Designing a minibinder against MJ0319

The site considered here on MJ0319, an uncharacterized protein from Methanocaldococcus jannaschii, posed a problem of mixed chemistry. A leucine and a proline offered a little nonpolar surface, but they lay among threonines, a histidine and several acidic side chains. A binder had to cover the nonpolar patch while giving the surrounding polar groups either partners or access to water.

Target sequence: MNGIRRIVLDILKPHEPKITDMALKLTSLSNIDGVNITVYEIDKETENVKVTIEGNNLDFDEIQEIIESLGGTIHSIDEVVAGKKIIEEVRTPQDRH

Starting binder, a helical protein of 93 residues: SEEIKKVRFFLYLPALLEDGDDGDEDVKILKRFYNALKGNKWLMDQLEKPDDADSKDFRTAYAILEKSAKFNGYTLDEIYDIYKSVKERRERQ

Structure prediction before any mutation:
Amino acid sequence: MNGIRRIVLDILKPHEPKITDMALKLTSLSNIDGVNITVYEIDKETENVKVTIEGNNLDFDEIQEIIESLGGTIHSIDEVVAGKKIIEEVRTPQDRH
Amino acid sequence: SEEIKKVRFFLYLPALLEDGDDGDEDVKILKRFYNALKGNKWLMDQLEKPDDADSKDFRTAYAILEKSAKFNGYTLDEIYDIYKSVKERRERQ
Repeated sequence: MNGIRRIVLDILKPHEPKITDMALKLTSLSNIDGVNITVYEIDKETENVKVTIEGNNLDFDEIQEIIESLGGTIHSIDEVVAGKKIIEEVRTPQDRH
Repeated sequence: SEEIKKVRFFLYLPALLEDGDDGDEDVKILKRFYNALKGNKWLMDQLEKPDDADSKDFRTAYAILEKSAKFNGYTLDEIYDIYKSVKERRERQ
């Protein structure tokens, strides 16, 4: 297993299509093993969602195209994990002083 | 209405930016704003429809523009003012 293994995205989208449709469309890519979409802000016209995508050799341009075809705008890439070994985020309080 | 103008100006950005693609800082700001949104198919489809400031779809398009401007450090009013400034400078030349 190699290449990009996880991407976490901050996305602004209209209320439609629903996050269920977005999740199913993303999982249609053979390189994607799983998708989590979590809504963290809902306004009258839009919602902000965190999209976590895991798989093998993920293609960001391909993922971006799907998200944008569904009316999403990617505000930021919040996390990327790549390589043979998945390295999780490490919290380090050592630079407090 | 002013709200309609602050949505419709987006349609005119491709032409304006094509002609102003140099070292102009205002042009750079407009390009960043446009490039972040130009791939949003839902937004582009809405902008091709007749204007209806009271529709849910119009208000959603306005909100997308406003929030994406804010993400880039600007209000939509500021982006629109920058657009007008670039357009006016080009018309004087």

All structures and outcomes were computed, not measured, with each effect judged by comparing modelled interfaces. Each step mutated the baseline, meaning the best design up to that point. Target residues are always labelled as such, and all others belong to the binder.

Step 1. A36V+L37N+T60K was predicted to destabilize the complex severely. In the baseline, L37 in helix 2 rested against target T73, A36 grazed the same residue, and T60 in helix 4 lay against target P14. The mutant could not be placed reliably, so its contacts were unknown. Losing nonpolar contact on two helices at once may have been too costly for this interface. The starting design remained the baseline.

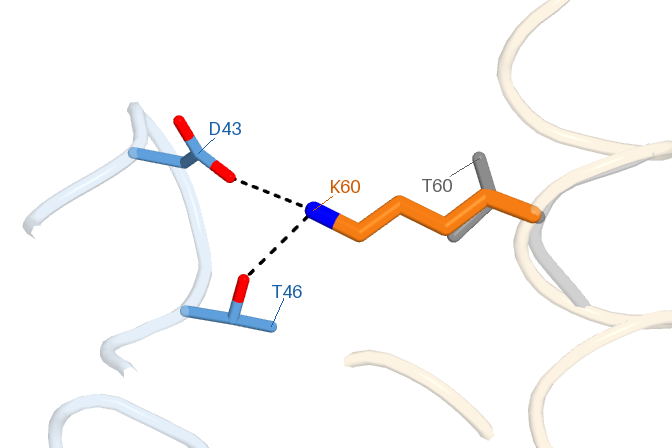
T60K is shown with target D43 and T46, with the old side chain in gray, the new one in orange and target residues in blue. The close-ups each come from a single predicted structure, whose polar contacts are dashed; the discussion ignores those that don't recur across predictions.

Step 2. With R59Y+F71L, predicted affinity was much lower, and the pair was dropped. Both positions lay in helix 4, where R59 had brushed target E45 and F71 had leaned on target H75. No dependable binding geometry emerged. Removing a positive charge near a glutamate or an aromatic ring beside a histidine could each have contributed.

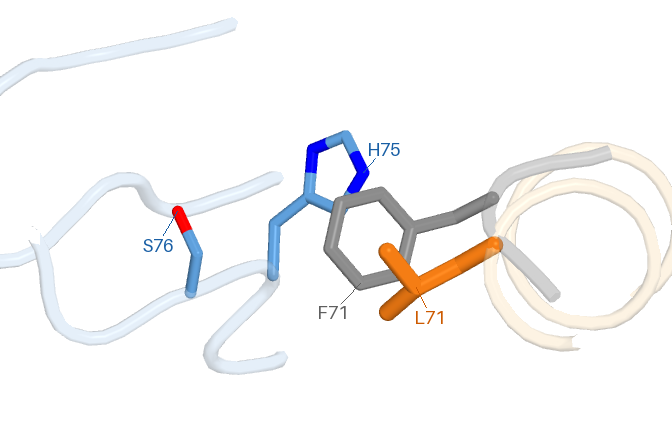
F71L is shown with target H75 and S76.

Step 3. L37N+K56E+L76N+S85R reduced predicted binding and was not kept. L37 had sat against target T73, whereas N37 hardly reached it. Position 56 in helix 4 and positions 76 and 85 in helix 5 made no lasting target contact before or after. Weaker packing on the threonine was a plausible cause, although the other mutations could have acted through charge or the binder's fold.

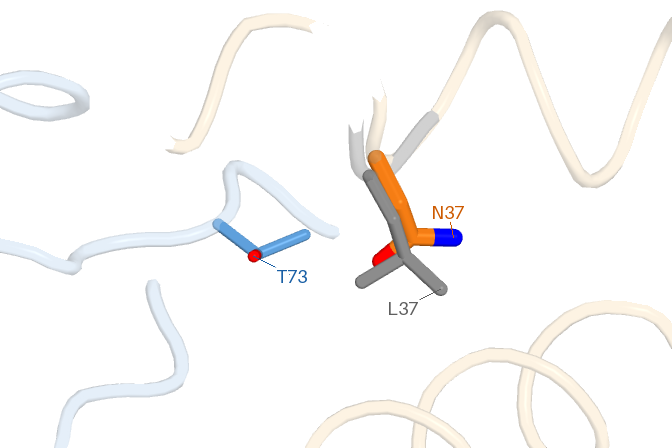
L37N is shown with target T73.

Step 4. G39A+T60N was predicted to impair binding greatly, so the baseline stood. G39, in the loop after helix 2, had lightly touched target E68, and T60 had met target P14. The mutant's placement was uncertain. Glycine permits backbone angles that alanine disfavors, so the loop may have been strained, but the change at position 60 could equally have mattered.

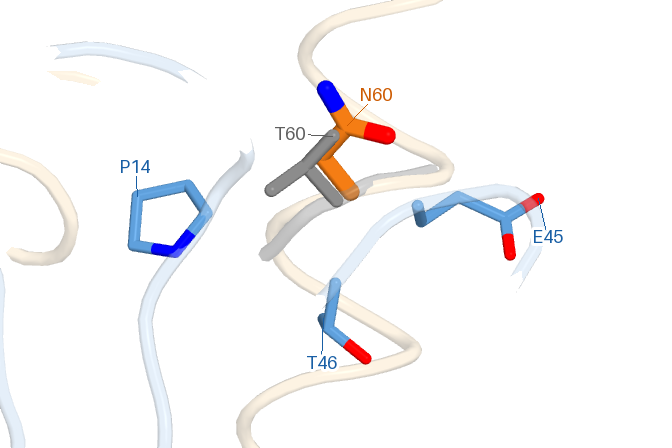
T60N is shown with target P14, E45 and T46.

Step 5. For N40Y+R59V+T60K+K67Q, predicted affinity was far lower, and the set was discarded. The loop residue N40 had hydrogen-bonded to target T73 and the backbone of target G71. K67 in helix 4 had lain along target L12, forming a salt bridge with target D43 and a hydrogen bond with target T46. No trustworthy new contacts could be assigned. Tyrosine may have been too large to replace the asparagine, and glutamine lacked the charge for a salt bridge, but neither was tested alone.

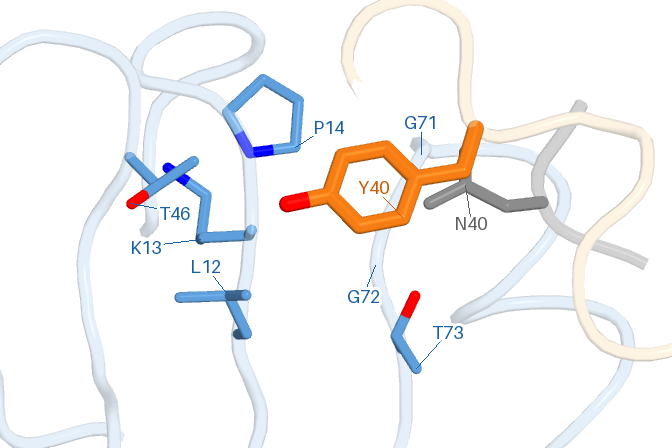
N40Y is shown with target L12, K13, P14, T46, G71, G72 and T73.

Step 6. L37N+L47I+T60K+F71H sharply reduced predicted binding, leaving the baseline as it was. L47 in helix 3 had no stable target contact, but L37, T60 and F71 had met target T73, P14 and H75, respectively. Making all three more polar may have left too little nonpolar packing, though the modelled complex was too uncertain to confirm this.

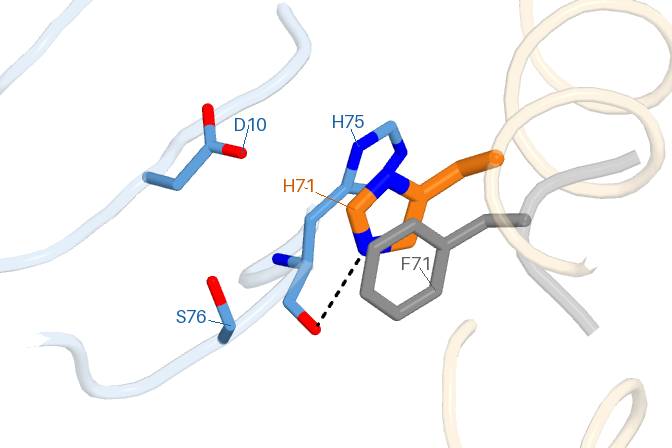
F71H is shown with target D10, H75 and S76.

Step 7. A36V+I64F+F71H+K84L was predicted to stabilize the complex slightly and became the baseline. In helix 4, I64 had contacted only target L12, whereas F64 spread across target L12, K13, P14, T46 and T73. A broad ring plausibly suited this patch of carbon-bearing side chains. H71 stayed against target H75 and added a hydrogen bond to its backbone. V36 skimmed target T73, I74 and H75, while position 84 in helix 5 remained out of contact. Meanwhile, K41 in helix 3 lost its backbone hydrogen bond to target E68, perhaps offsetting part of the gain. No single mutation could be credited.

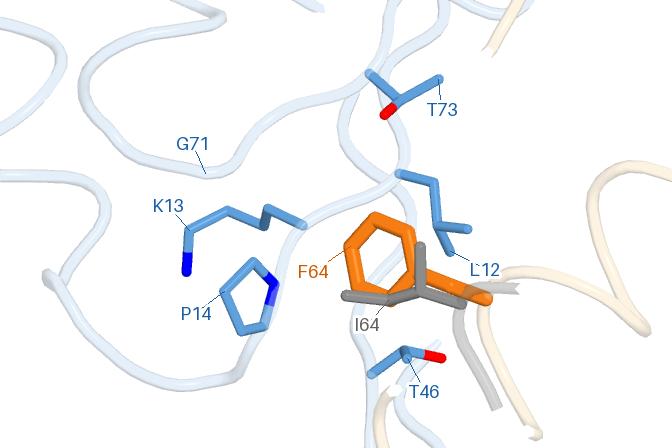
I64F is shown with target L12, K13, P14, T46, G71 and T73.

Step 8. A15P+E66D improved predicted binding, and both mutations were carried forward. Neither position 15 in helix 1 nor position 66 in helix 4 engaged the target consistently, before or after. Their contacts therefore did not explain the result, although a small adjustment of the binder's helices was possible.

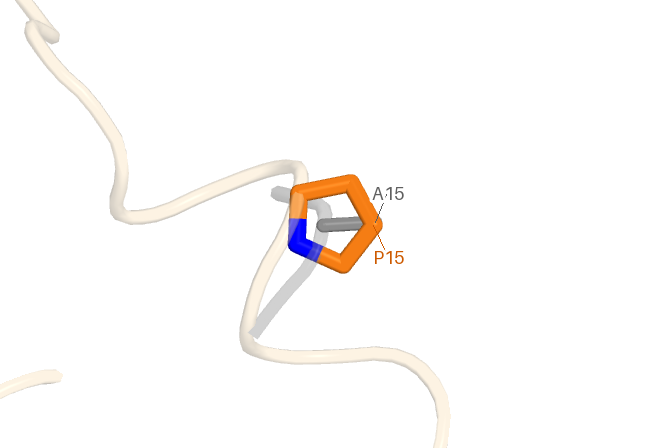
A15P is shown, with no target residue close enough to be drawn.

Step 9. After R8K+M44Q+P50A+R90K, predicted binding was essentially unchanged, and the baseline was retained. These positions, in helix 1, helix 3, a loop and helix 5, had no persistent target contact in either design. Elsewhere, K56 gained a salt bridge with target E45 and S68 settled against target H75. Extra contacts in a model thus did not guarantee higher predicted affinity.

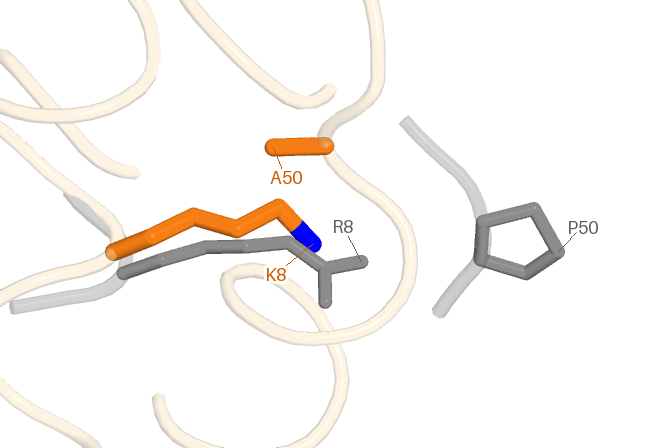
R8K and P50A are shown, with no target residue close enough to be drawn.

Step 10. V36H+R59H+F64D+H71T was predicted to destabilize the complex strongly and was rejected. F64 had covered target L12, K13, P14 and T46, and H71 had bonded to the backbone of target H75, while V36 and R59 made only glancing contacts. The mutant had no well-defined position on the target. Burying a carboxylate against nonpolar groups is costly, which made F64D a reasonable suspect among the four.

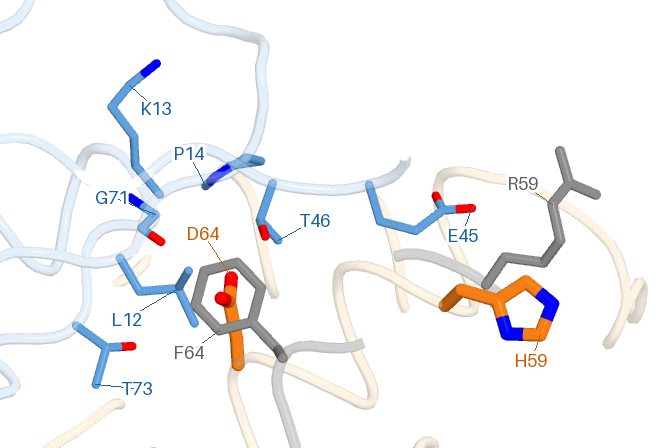
F64D and R59H are shown with target L12, K13, P14, E45, T46, G71 and T73.

Step 11. Predicted affinity for V36T+F64T+K67Y+H71Q was much lower, so none of these was kept. The set removed the ring over target L12 and P14, the charge paired with target D43 and the histidine beside target H75, and it made position 36 more polar. New contacts could not be read with confidence, but helix 4 had probably lost too much of its hold.

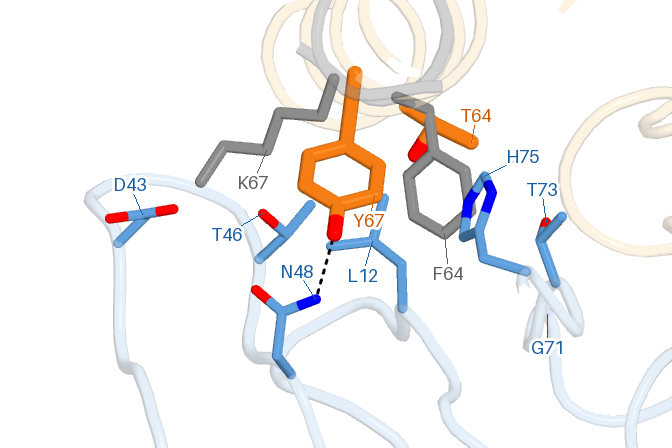
K67Y and F64T are shown with target L12, D43, T46, N48, G71, T73 and H75.

Step 12. G20A+L37N+T60K was predicted to improve binding greatly and gave the new baseline. N37 exchanged the leucine's packing on target T73 for a hydrogen bond. T60 by now lay against target E45, and K60 kept that contact, bringing a complementary charge though no salt bridge was seen. Loop position 20 stayed out of contact. V36 and F64 gained packing on target T73, as did K41 on target S69. However, K67 lost its packing on target D43 and its hydrogen bond to target T46, and H71 lost its bond to the backbone of target H75. L37N+T60K had also appeared in steps 1 and 6, with the opposite outcome. The pair may have needed support acquired since then, such as F64, although a contribution from G20A could not be excluded.

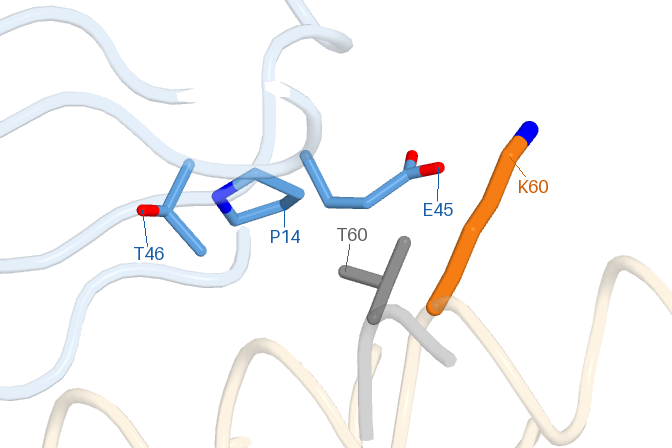
T60K is shown with target P14, E45 and T46.

Step 13. With N40Y+K60N+F64Y, predicted binding was greatly reduced, and the baseline held. N40 had bonded to target G71 and T73, K60 had lain against target E45, and F64 had covered the patch around target L12 and P14. The new arrangement was unreliable. Crowding in the loop, the lost positive charge and an unpaired tyrosine hydroxyl were all possible causes.

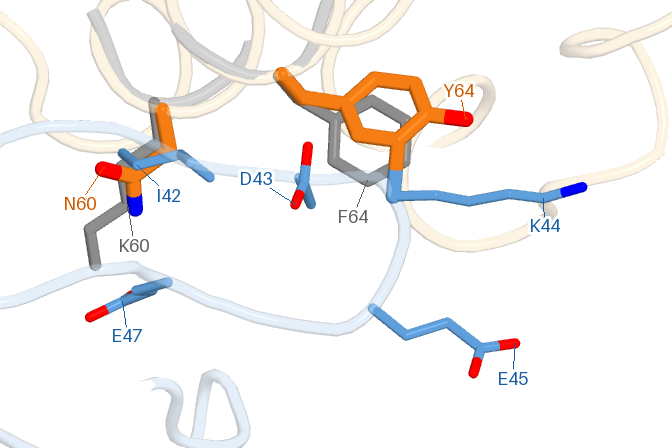
F64Y and K60N are shown with target I42, D43, K44, E45 and E47.

Step 14. G39N+N40H+F64H was predicted to impair binding severely and was set aside. It replaced the flexible glycine near target E68, the amide bonded to target G71 and T73, and the nonpolar ring over target L12 and P14. No convincing complex was obtained. Histidine may have had the wrong geometry at position 40 or been too polar at position 64.

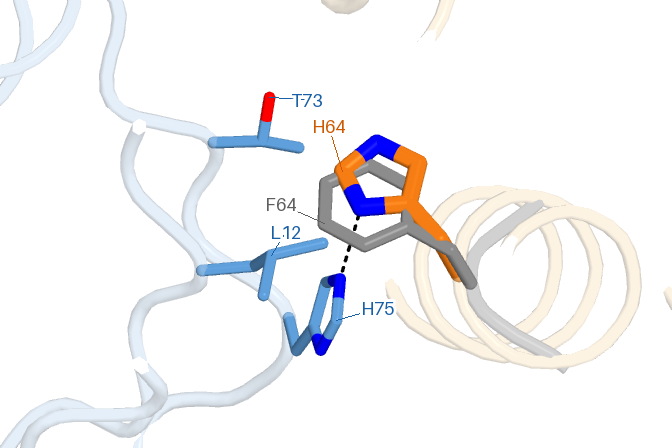
F64H is shown with target L12, T73 and H75.

The best design came from step 12 and carried A15P+G20A+A36V+L37N+T60K+I64F+E66D+F71H+K84L. Its predicted affinity was far higher than that of the starting binder, and its interface was modelled with confidence.

Final sequence: SEEIKKVRFFLYLPPLLEDADDGDEDVKILKRFYNVNKGNKWLMDQLEKPDDADSKDFRKAYAFLDKSAKHNGYTLDEIYDIYLSVKERRERQ

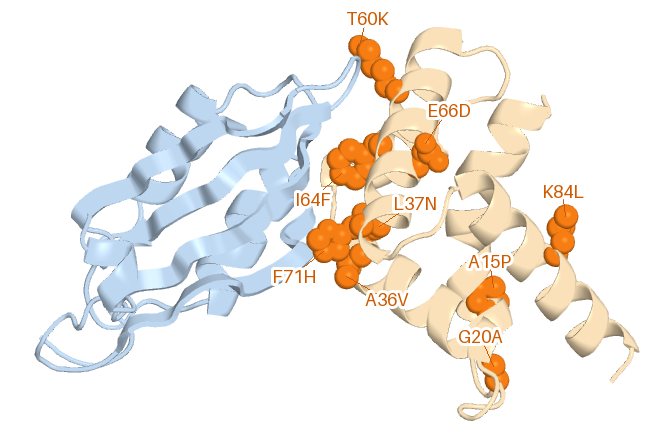
The whole final complex is shown with the target in pale blue, the binder in pale orange and side chains that differ from the start as orange spheres.

The predictions favored a nonpolar aromatic center surrounded by matched polar groups. On helix 4, F64 covered target L12, P14 and their neighbors, with W42 from helix 3 also meeting target P14. Lysines suited the acidic edge, where K67 formed salt bridges with target E41 and D43, and K60 joined the small A63 against target E45. Target H75 received a hydrogen bond from S68 and ring packing from H71. Around target T73, the favored combination was a compact nonpolar V36 and short hydrogen-bonding amides at N37 and N40. N40 also bonded to the backbone of target G71, and the backbone of K41 to that of target E68.

The predictions disfavored sets that put a polar or charged group at position 64, a ring at position 40, a neutral residue at position 67 or a larger residue in place of G39. Because mutations always came in groups, these preferences were inferences. They also depended on context, since N37 and K60 were favored only in a design that already held F64 and the other retained mutations.